The starting design is an antibody Fv that sits against a largely helical surface of a pentatricopeptide repeat-containing protein from Rotaria. All structures and outcomes described here are computed predictions, and none comes from an assay.

Target sequence: MLNTFFKHRSINPIIFTQRYLTVKSDVDLNVQMKLLNDRKQFRKSLDLFDKYKENNINKLSSSTITQALKACAQICDLERGSTIHRLISSRINNDFYILASLIHLYMQCSDVSRAESLFDRSNKKTKAMLHKK

Starting design: VH: EVQLVQSGAEVKKPGESLKISCKGSGYTSTDNFIGWVRQMPGKGLEWMGIILIAVSAARYSPSFQGQVTISADKSITTAYLQWSSLKASDTAMYYCARQGDEHPSAFVHWGQGTLVTVSS VL: DIVMTQTPLSSPVTLGQPASISCRSSQSLLHSDGKTYLYWLQQRPGQPPRLLIYEVSNRLSGVPDRFSGSGAGTDFTLKISRVEAEDVGVYYCMQTSPSSSTFGGGTKVEIK

Structure prediction before any mutation:
């Protein structure tokens, strides 16, 4: 009997087979990446993300993209993180979860320049708060 | 497991400063997005803004931009809401809520509320 | 900002009878990821808000099955199939977007 992973959305230790993720939604990808990240299997999480991002990264949920950025931050995969940043650049001004997660990535990876640049790209009101460090 | 504990009730005069806190406990993987919500006496809920504690990055509702400061101390997993000069109209109950991007965890966990009373 | 409009403002209901609460958004809540981030909260007298329904129709664990959510686009409904005394309180719809969140004005459910 195949595992059913959606009964417990907030806590789900069930590991999925790749076949079932291939036929399922962004929700399935997000849940599996979260499980892998919680187990500190960040490279596996990112390998799974790369397999599904190829054609529709901008249709992926904020939470799926932020799971990928969190994984990049944990292993300091700045190349992959900056590639994700470029591919979703149109969403940054209107997606605080992605913006905050990118800042976290660059700070964790000691790229202070890009972290500060992202703070500066916030709207004027938010930007004023960031400059009061 | 996850709990949000807010600082105690406050009675203040107009013009005074105030900083209230929301301390989280319980493990989350790498993010603590905390939202602040105001409820004026007898009125509905108003979203004020959100912060990622890990990097102190915040976004405000347009109605609250410039009126309050949202900040954090990640070493104690605490978010803050701060006024430099209180007004009588700031009298309200203030809630914090975990507002993560994970489904379904957003708005599942709420603080108990902090009553702020501003009167001369 | 997205404006959330709830009707009715007050819903007095006889015990055991249904209640229906409407929520309308100023623009579609359908996100580019195909999801609709529309939530229903309950606030009992003197208590913090409590999440009932997430993403239009999903009941949070521990929420009685007499609560159901439905809708799409700009129009959403919370139904209570048989109102009980413990259901007294104010109900809020809420949208969350990657940039902000907004609440409806609230609907007070009370026993008549």
């Amino acid at each position: 009997m195949l595992n059913t992973f959606f009964k417990h959305r907030s806590i789900n230790p069930i590991i999925f087979t790749q076949r079932y993720l291939t036929v399922k939604s962004d929700v399935d990808l997000n849940v599996q990446m979260k499980l892998l990240n919680d187990r500190k299997q960040f490279r596996k999480s990112l390998d799974l993300f790369d397999k599904y991002k190829e054609n529709n990264i901008n249709k992926l949920s904020s939470s799926t993209i932020t799971q990928a950025l969190k994984a990049c931050a944990q292993i300091c995969d700045l190349e992959r993180g900056s590639t994700i940043h470029r591919l979703i650049s149109s969403r940054i001004n209107n997606d605080f979860y992605i913006l905050a997660s990118l800042i976290h990535l660059y700070m964790q990876c000691s790229d202070v320049s890009r972290a500060e640049s992202l703070f500066d790209r916030s709207n004027k009101k938010t930007k004023a708060m960031l400059h009061k460090k | 497991e996850v709990q949000l504990v807010q600082s105690g009730a406050e009675v203040k005069k107009p013009g005074e400063s105030l900083k209230i806190s929301c301390k989280g406990s319980g493990y989350t993987s790498t993010d603590n997005f905390i939202g602040w919500v105001r409820q004026m006496p007898g009125k509905g809920l108003e979203w004020m803004g959100i912060i990622l504690i890990a990097v102190s990055a915040a976004r405000y509702s347009p109605s609250f931009q410039g009126q309050v400061t949202i900040s954090a101390d990640k070493s104690i997993t605490t978010a803050y809401l701060q006024w430099s000069s209180l007004k009588a109209s700031d009298t309200a109950m203030y809630y914090c809520a975990r507002q993560g991007d994970e489904h379904p965890s957003a708005f599942v966990h709420w603080g108990q509320g902090t009553l702020v009373t501003v009167s001369s | 900002d997205i404006v959330m409009t709830q009707t009715p403002l007050s819903s007095p209901v006889t015990l055991g009878q249904p209640a229906s609460i409407s929520c309308r958004s100023s623009q579609s809540l359908l996100h580019s990821d195909g999801k609709t981030y529309l939530y229903w909260l309950q606030q009992r007298p003197g208590q913090p808000p409590r999440l009932l329904i997430y993403e239009v129709s999903n009941r949070l664990s521990g929420v009685p099955d007499r609560f159901s959510g439905s809708g799409a686009g700009t129009d959403f409904t919370l139904k209570i199939s048989r109102v009980e005394a413990e259901d007294v309180g104010v109900y809020y719809c809420m949208q969350t977007s990657p940039s902000s969140s907004t609440f409806g004005g609230g609907t007070k459910v009370e026993i008549k």

Binder residues carry H: for the heavy chain or L: for the light chain, and target residues have no prefix. Numbering is sequential along each chain.

H:Phe33, H:Ile50, H:Ala57 and H:Arg59 gather around the ring of target Phe96, while H:Val55 rests on Ile103, His104 and Met107. CDR-H3 reaches Ser63, Thr66 and Tyr97. Salt bridges join H:Asp31 to Lys70 and L:Lys35 to Asp26. Each mutant is made from and compared with the baseline, the best design so far.

## Mutant 1: CDR-H1 and the framework

H:Phe33 to Val shrinks a side chain lying against Phe96, Tyr97 and Ala100, and L:Tyr54 to Gln changes a framework residue with no lasting target contact. The mutant scores about level with the baseline and is not kept. The binder shifts, H:Val33 reaches only Phe96, and the Asp26 salt bridge opens. New contacts, including H:Pro104 against Tyr97, may offset these losses.

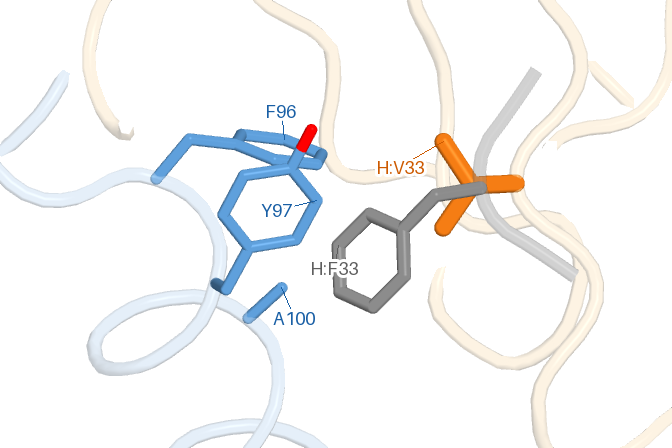
H:Phe33 to Val beside Phe96, Tyr97 and Ala100, with the old side chain gray, the new one orange and target residues blue. Throughout, dashed lines are the polar contacts of just the one model drawn; a bond that most other predictions lack is treated as absent in the text.

## Mutant 2: CDR-H1, H2 and L1

H:Phe33 to Lys, H:Leu52 to Ser and H:Arg59 to Lys alter residues that together cover Phe96, Tyr97 and Ala100. L:Ser32 to Gly alters one that grazes Asn58 and Lys59. The result scores far below the baseline. No reliable complex emerges, plausibly because charged and polar groups at H:33 and H:52 suit this nonpolar patch poorly.

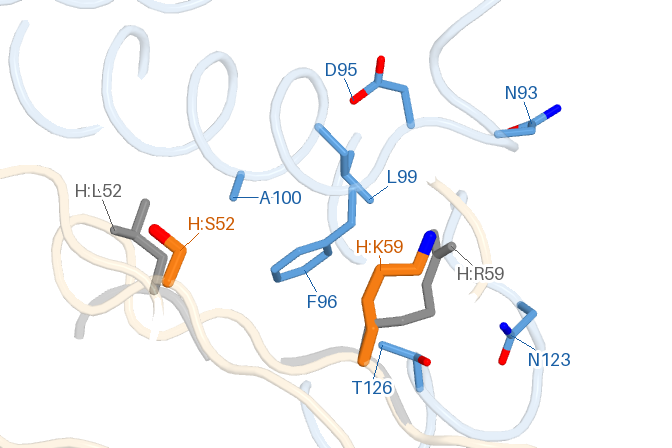
H:Arg59 to Lys and H:Leu52 to Ser, overlaid on the baseline pose near Asn93, Phe96 and Ala100.

## Mutant 3: CDR-H2, H3 and L1

H:Ala58 to Tyr and H:Arg59 to Asn fall beside Phe96. H:Asp101 to Gly removes a side chain that meets Ser63 and Tyr97 and hydrogen-bonds to Thr66, and L:Asp33 to Asn neutralizes a residue against Ser61. By the model, this mutant is much less likely to bind. In a shifted pose H:Tyr58 finds Phe119, but H:Gly101 and L:Asn33 only skim the target and the Asp26 salt bridge breaks. These losses probably outweigh the aromatic gain.

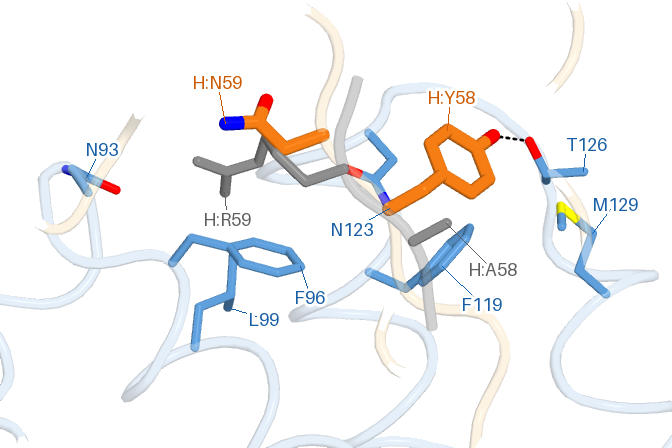
H:Ala58 to Tyr and H:Arg59 to Asn, with Asn93, Phe96 and Phe119.

## Mutant 4: CDR-H1, H3 and L3

H:Phe33 to Ile replaces the ring over Phe96, Tyr97 and Ala100, and H:Pro104 to Glu changes a residue with no stable partner. L:Thr96 to Tyr and L:Ser99 to Thr alter slight contacts with Tyr97 and Asn94, respectively. The set is computed to be strongly unfavorable. Although L:Tyr96 meets Phe96 and Tyr97 and H:Glu104 bonds to Ser63, the binder moves and L:Pro98 loses its backbone hydrogen bond to Phe96. Since mutant 1 tolerates Val at H:33, loss of the ring alone seems an insufficient explanation.

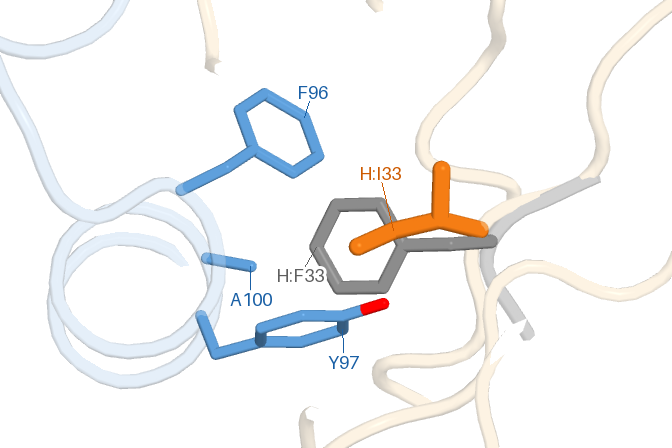
H:Phe33 to Ile near Phe96, Tyr97 and Ala100, with the old binder overlaid on the new pose.

## Mutant 5: The heavy loops and CDR-L1

H:Arg59 to Trp changes a partner of Phe96, and L:Lys35 to Gly removes the partner of Asp26. With them come H:Thr30 to Gln, at a residue brushing Lys70, Gln74 and His104, and H:Pro104 to Gln, at an unengaged one. The mutant scores below the baseline. H:Trp59 spans Phe96, Ile103 and Phe119 and bonds to Ser122, but H:Ile50, H:Val55 and H:Ala57 lose packing as the pose shifts. The large ring may gain its contacts at its neighbors' expense.

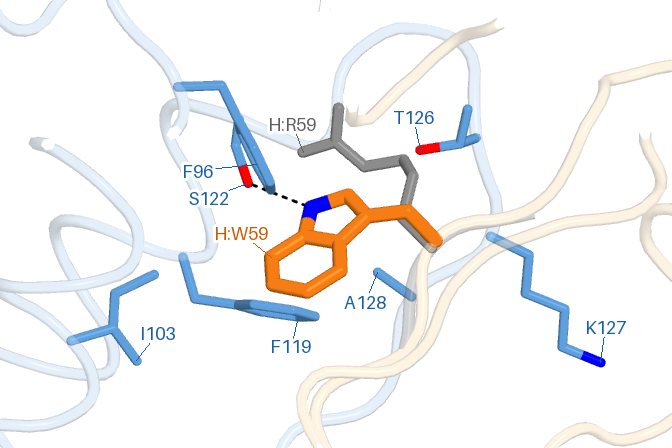
H:Arg59 to Trp among Phe96, Ile103, Phe119 and Ser122, with the old binder overlaid on the new pose.

## Mutant 6: CDR-H1 and L3

H:Phe33 to Pro, over Phe96, Tyr97 and Ala100, is paired with L:Ser97 to Lys, at the edge of Tyr97. Binding is far less likely, by the model, and the binder cannot be placed with confidence. Unlike Val, proline restricts the backbone and lacks an amide hydrogen, so it may distort the loop, though the lysine could also contribute.

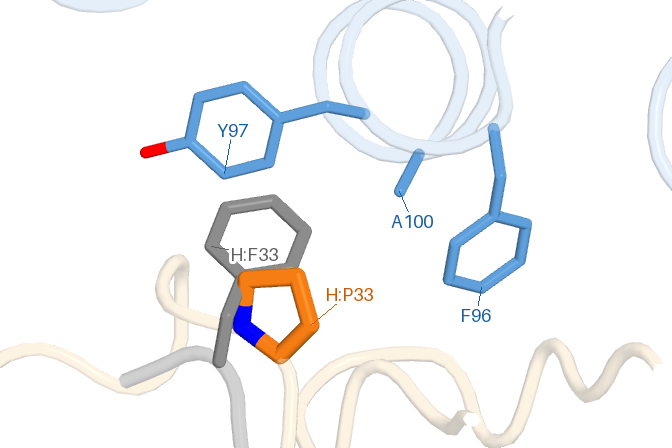
H:Phe33 to Pro, with Phe96, Tyr97 and Ala100.

## Mutant 7: CDR-H2 and L1

H:Arg59 to Pro replaces a side chain resting on Phe96, and L:Ser32 to Thr enlarges one loosely touching Asn58 and Lys59. The pair scores far below the baseline. There is no dependable pose to inspect, but proline may disturb the backbone that presents CDR-H2 to Phe96.

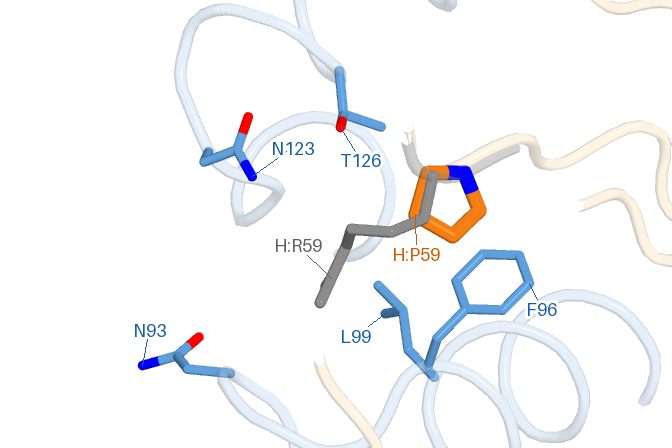
H:Arg59 to Pro, overlaid on the baseline pose near Asn93, Phe96 and Leu99.

## Mutant 8: CDR-H2, H3 and L3

H:Ala54 to Ser and H:Gly100 to Phe change residues that graze His104 and Tyr97, respectively. H:Asp101 to Ser shortens the partner of Ser63, Thr66 and Tyr97, and L:Pro98 to Gly alters that of Asp95 and Phe96. The combination is computed to be highly unfavorable. H:Ser54 gains a backbone hydrogen bond with Lys133, but H:Phe100 finds no steady partner, and H:Ser101 and L:Gly98 keep only faint contact. Lost anchoring in both CDR3 loops is a likely cause.

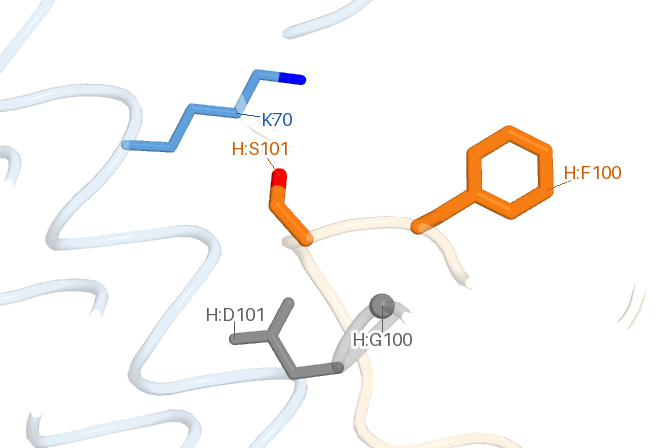
H:Asp101 to Ser and H:Gly100 to Phe with Lys70, the old binder overlaid on the new pose.

## Mutant 9: CDR-H2, H3 and L1

H:Ala57 to Leu changes a contact with Phe96, and H:Gln99 to Ala changes a residue making a backbone hydrogen bond with Tyr97. L:Asp33 to Tyr and L:Lys35 to Asp replace the partners of Ser61 and Asp26. This mutant is less likely to bind, by the model. The pose shifts, with H:Leu57 on Ile103 and Phe119, L:Tyr33 on Asn58 and Arg91, and H:Ala99 disengaged. The new packing may not repay the lost hydrogen bond and salt bridge.

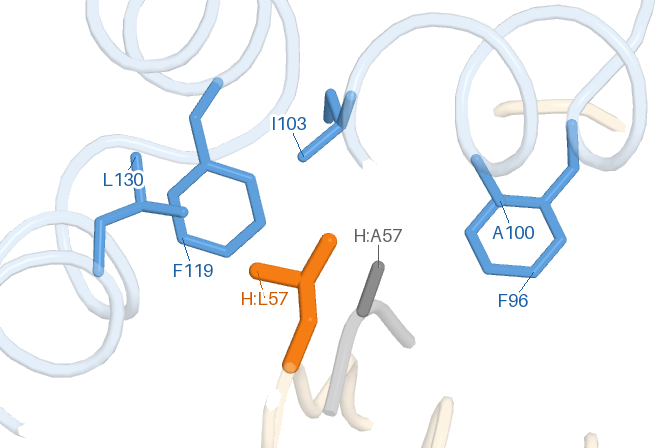
H:Ala57 to Leu, with Phe96, Ile103 and Phe119.

## Mutant 10: CDR-L1 and L3

L:Ser32 to Leu and L:Ser97 to Arg enlarge serines that scarcely reach the target, the first at Asn58 and Lys59, the second at Tyr97. The mutant scores above the baseline and replaces it, so both edits carry forward. L:Arg97 now lies against Tyr97, and H:Asp101 and H:Glu102 gain hydrogen bonds to Ser63, while L:Leu32 stays peripheral. The longer side chain at L:97 may fill space beside the target ring, although neither edit is tested alone.

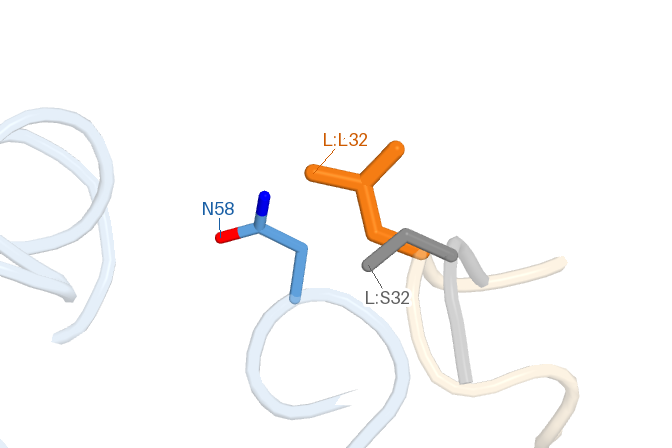
L:Ser32 to Leu beside Asn58.

## Mutant 11: CDR-H2 and L1

H:Ala57 to Leu and H:Arg59 to Val change neighbors of Phe96, the arginine also bonding to the Asn93 backbone. L:Asp33 to Trp and L:Lys35 to Arg change neighbors of Ser61, the lysine also pairing with Asp26. Together they are computed to be very unfavorable. No trustworthy pose results, so crowding at these sites is only a possible explanation.

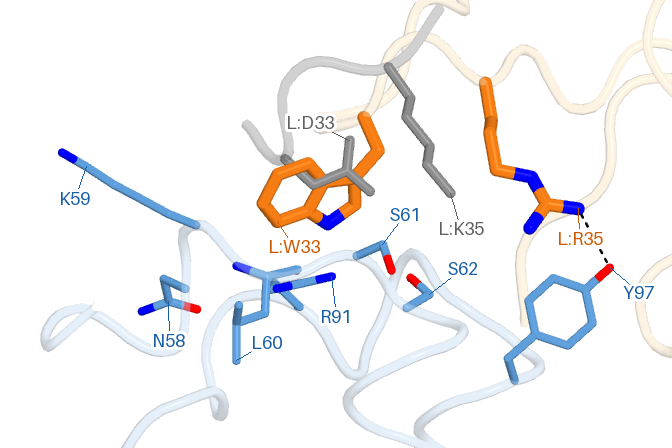
L:Asp33 to Trp and L:Lys35 to Arg, with Asn58, Ser61, Ser62 and Arg91.

## Mutant 12: CDR-H2 and L1

H:Ser56 to Gly trims a marginal contact with Phe119, and L:Asp33 to Lys reverses the charge against Ser61. The mutant scores far below the baseline, and its placement is uncertain. Target Lys59 and Arg91 may repel the new lysine, while glycine may loosen CDR-H2.

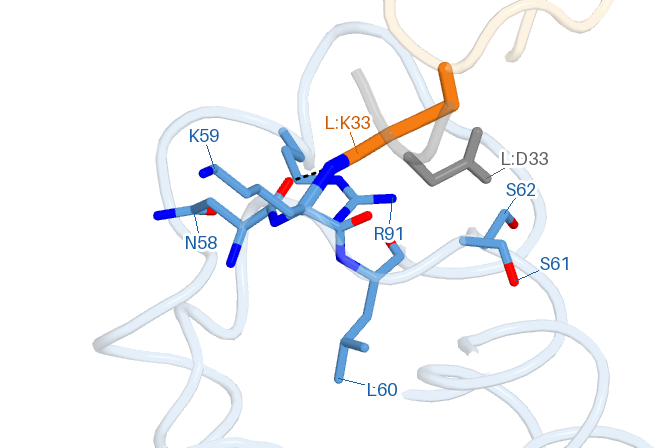
L:Asp33 to Lys, with Lys59, Ser61 and Arg91.

## Mutant 13: CDR-H2, H3 and L1

H:Ser56 to Thr and L:Leu32 to Phe alter glancing contacts, the first with Phe119, the second with Asn58 and Lys59. H:Ala57 to Gly removes a methyl group beside Phe96, and H:Asp101 to Ile replaces the partner of Ser62, Ser63 and Tyr97. By the model, binding becomes much less likely. The complex is poorly defined, perhaps partly because an isoleucine side chain cannot hydrogen-bond to the Ser63 backbone.

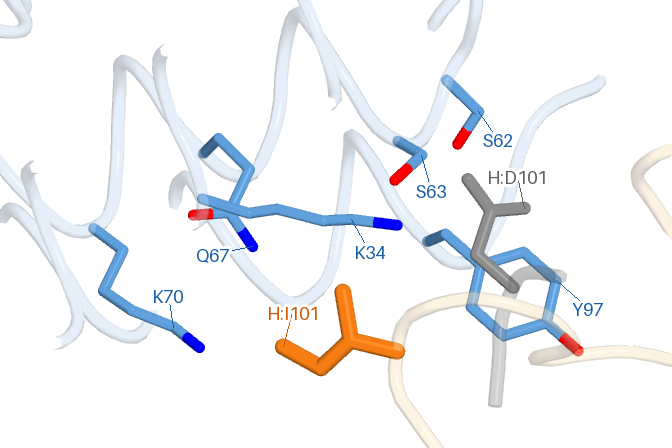
H:Asp101 to Ile, overlaid on the baseline pose near Ser62, Ser63, Lys70 and Tyr97.

## Mutant 14: CDR-H2, H3, L2 and L3

H:Arg59 to Lys changes the partner of Asn93 and Phe96, and L:Leu60 to Met changes a residue without steady target contact. H:Gly100 to Phe and L:Arg97 to Tyr put rings at positions touching Tyr97, faintly and firmly respectively. The set is computed to be favorable, and all four edits enter the new baseline.

In a shifted pose, H:Phe100 covers Ser62, Ser63, Thr66 and Tyr97, while L:Tyr97 hydrogen-bonds to Ser62 and Arg91. H:Lys59 stays on Phe96, and H:Asp101 turns to Gln67 and Lys70. The rings plausibly improve the fit around Ser62. The same H:Phe100 finds no partner in mutant 8, so its contribution appears to depend on its surroundings.

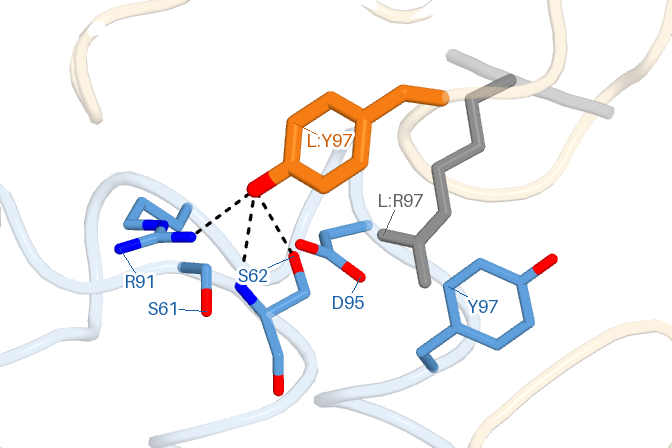
L:Arg97 to Tyr, with target Ser62, Arg91 and Tyr97.

## Mutant 15: CDR-H2, H3 and L3

H:Ile50 to Phe enlarges a residue on Phe96 and Tyr97. H:Phe100 to Gln and L:Tyr97 to Val replace the rings around Ser62, and H:Asp101 to Leu replaces the partner of Gln67 and Lys70. The result scores below the baseline. H:Phe50 keeps the same partners and H:Leu101 settles on Ser63 and Tyr97, but H:Gln100 and L:Val97 disengage. The loss of ring packing and polar bonds probably accounts for the decline.

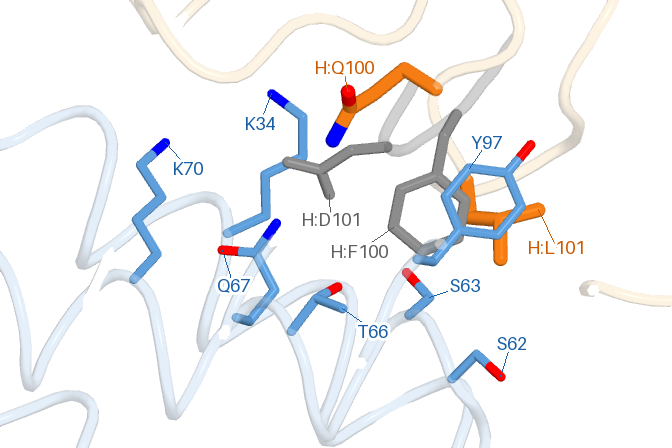
H:Asp101 to Leu and H:Phe100 to Gln, with Ser63, Gln67, Lys70 and Tyr97.

## Mutant 16: CDR-H2

H:Leu52 to Arg changes the residue on Ala100, and H:Val55 to Thr changes the one on Ile103, His104 and Met107. The mutant is far less likely to bind, by the model, and adopts no convincing pose. Burying a charge and a hydroxyl against this mostly nonpolar helix face is probably costly.

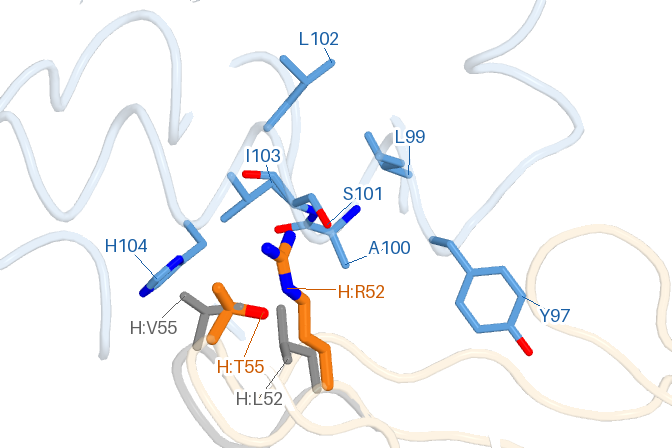
H:Leu52 to Arg and H:Val55 to Thr, overlaid on the baseline pose near Ala100, Ile103 and His104.

## Mutant 17: CDR-H2, H3, L1 and L3

H:Ser56 to Arg lengthens a residue just reaching Met129, and L:Asp33 to Asn alters the contact with Ser61. H:Phe100 to Leu and L:Tyr97 to Lys exchange the rings at Ser62 for flexible chains. These edits are computed to be unfavorable. H:Arg56 leans on Met129, but H:Leu100 and L:Asn33 only brush the target and L:Lys97 loses hold. The bonds to Gln67 and Asp26 also disappear. As in mutant 15, the rings seem to supply a fit that their replacements lack.

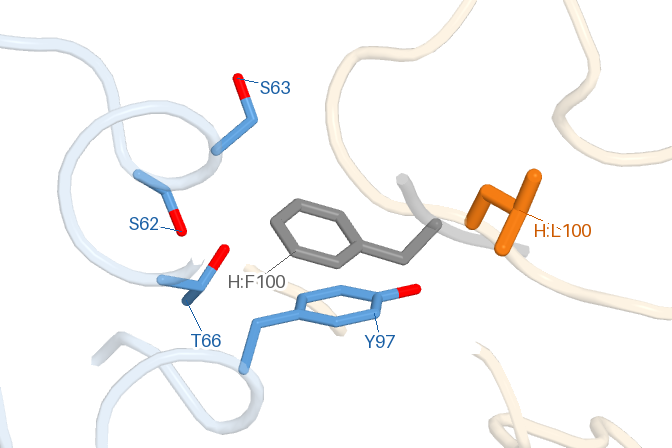
H:Phe100 to Leu, with Ser62, Ser63, Thr66 and Tyr97.

## The resulting design

Mutant 14 is the best design overall, scoring above the start with a confidently predicted interface. Relative to the start it carries H:Arg59 to Lys, H:Gly100 to Phe, L:Ser32 to Leu, L:Leu60 to Met and L:Ser97 to Tyr.

Final design: VH: EVQLVQSGAEVKKPGESLKISCKGSGYTSTDNFIGWVRQMPGKGLEWMGIILIAVSAAKYSPSFQGQVTISADKSITTAYLQWSSLKASDTAMYYCARQFDEHPSAFVHWGQGTLVTVSS VL: DIVMTQTPLSSPVTLGQPASISCRSSQSLLHLDGKTYLYWLQQRPGQPPRLLIYEVSNRMSGVPDRFSGSGAGTDFTLKISRVEAEDVGVYYCMQTYPSSSTFGGGTKVEIK

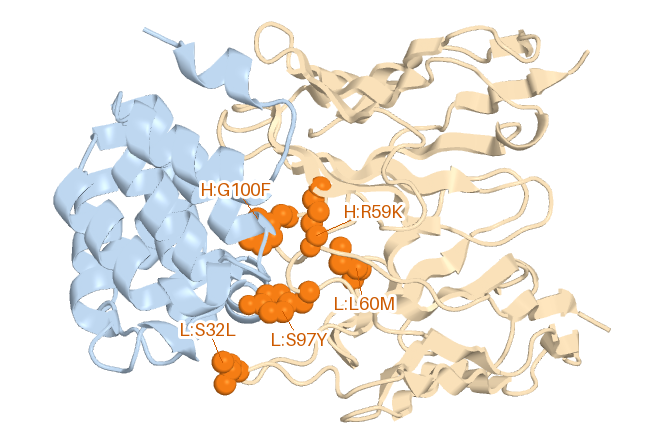
The whole final complex, with the target pale blue, the binder pale orange and side chains that differ from the start as orange spheres.

## What the target wants

Every mutant combines edits, so preferences at single positions are inferences. The predictions favor nonpolar side chains at H:33, H:50, H:52, H:55 and H:57, covering the helix face from Phe96 to Met107, with Lys or Arg at H:59 alongside Phe96. Around Ser62 they favor Phe at H:100 together with Tyr at L:97, whose hydroxyl adds hydrogen bonding to ring packing. They also favor keeping Asp at H:101 for Gln67 and Lys70, Asp at L:33 beside Ser61, and Lys at L:35 opposite Asp26, although mutant 1 loses that salt bridge at no net cost.

The predictions argue against proline at H:33 or H:59, charged or polar replacements at H:52 and H:55, and removal of the acids at H:101 and L:33. They also disfavor bulky residues that reach new partners, such as Phe119, while established contacts give way.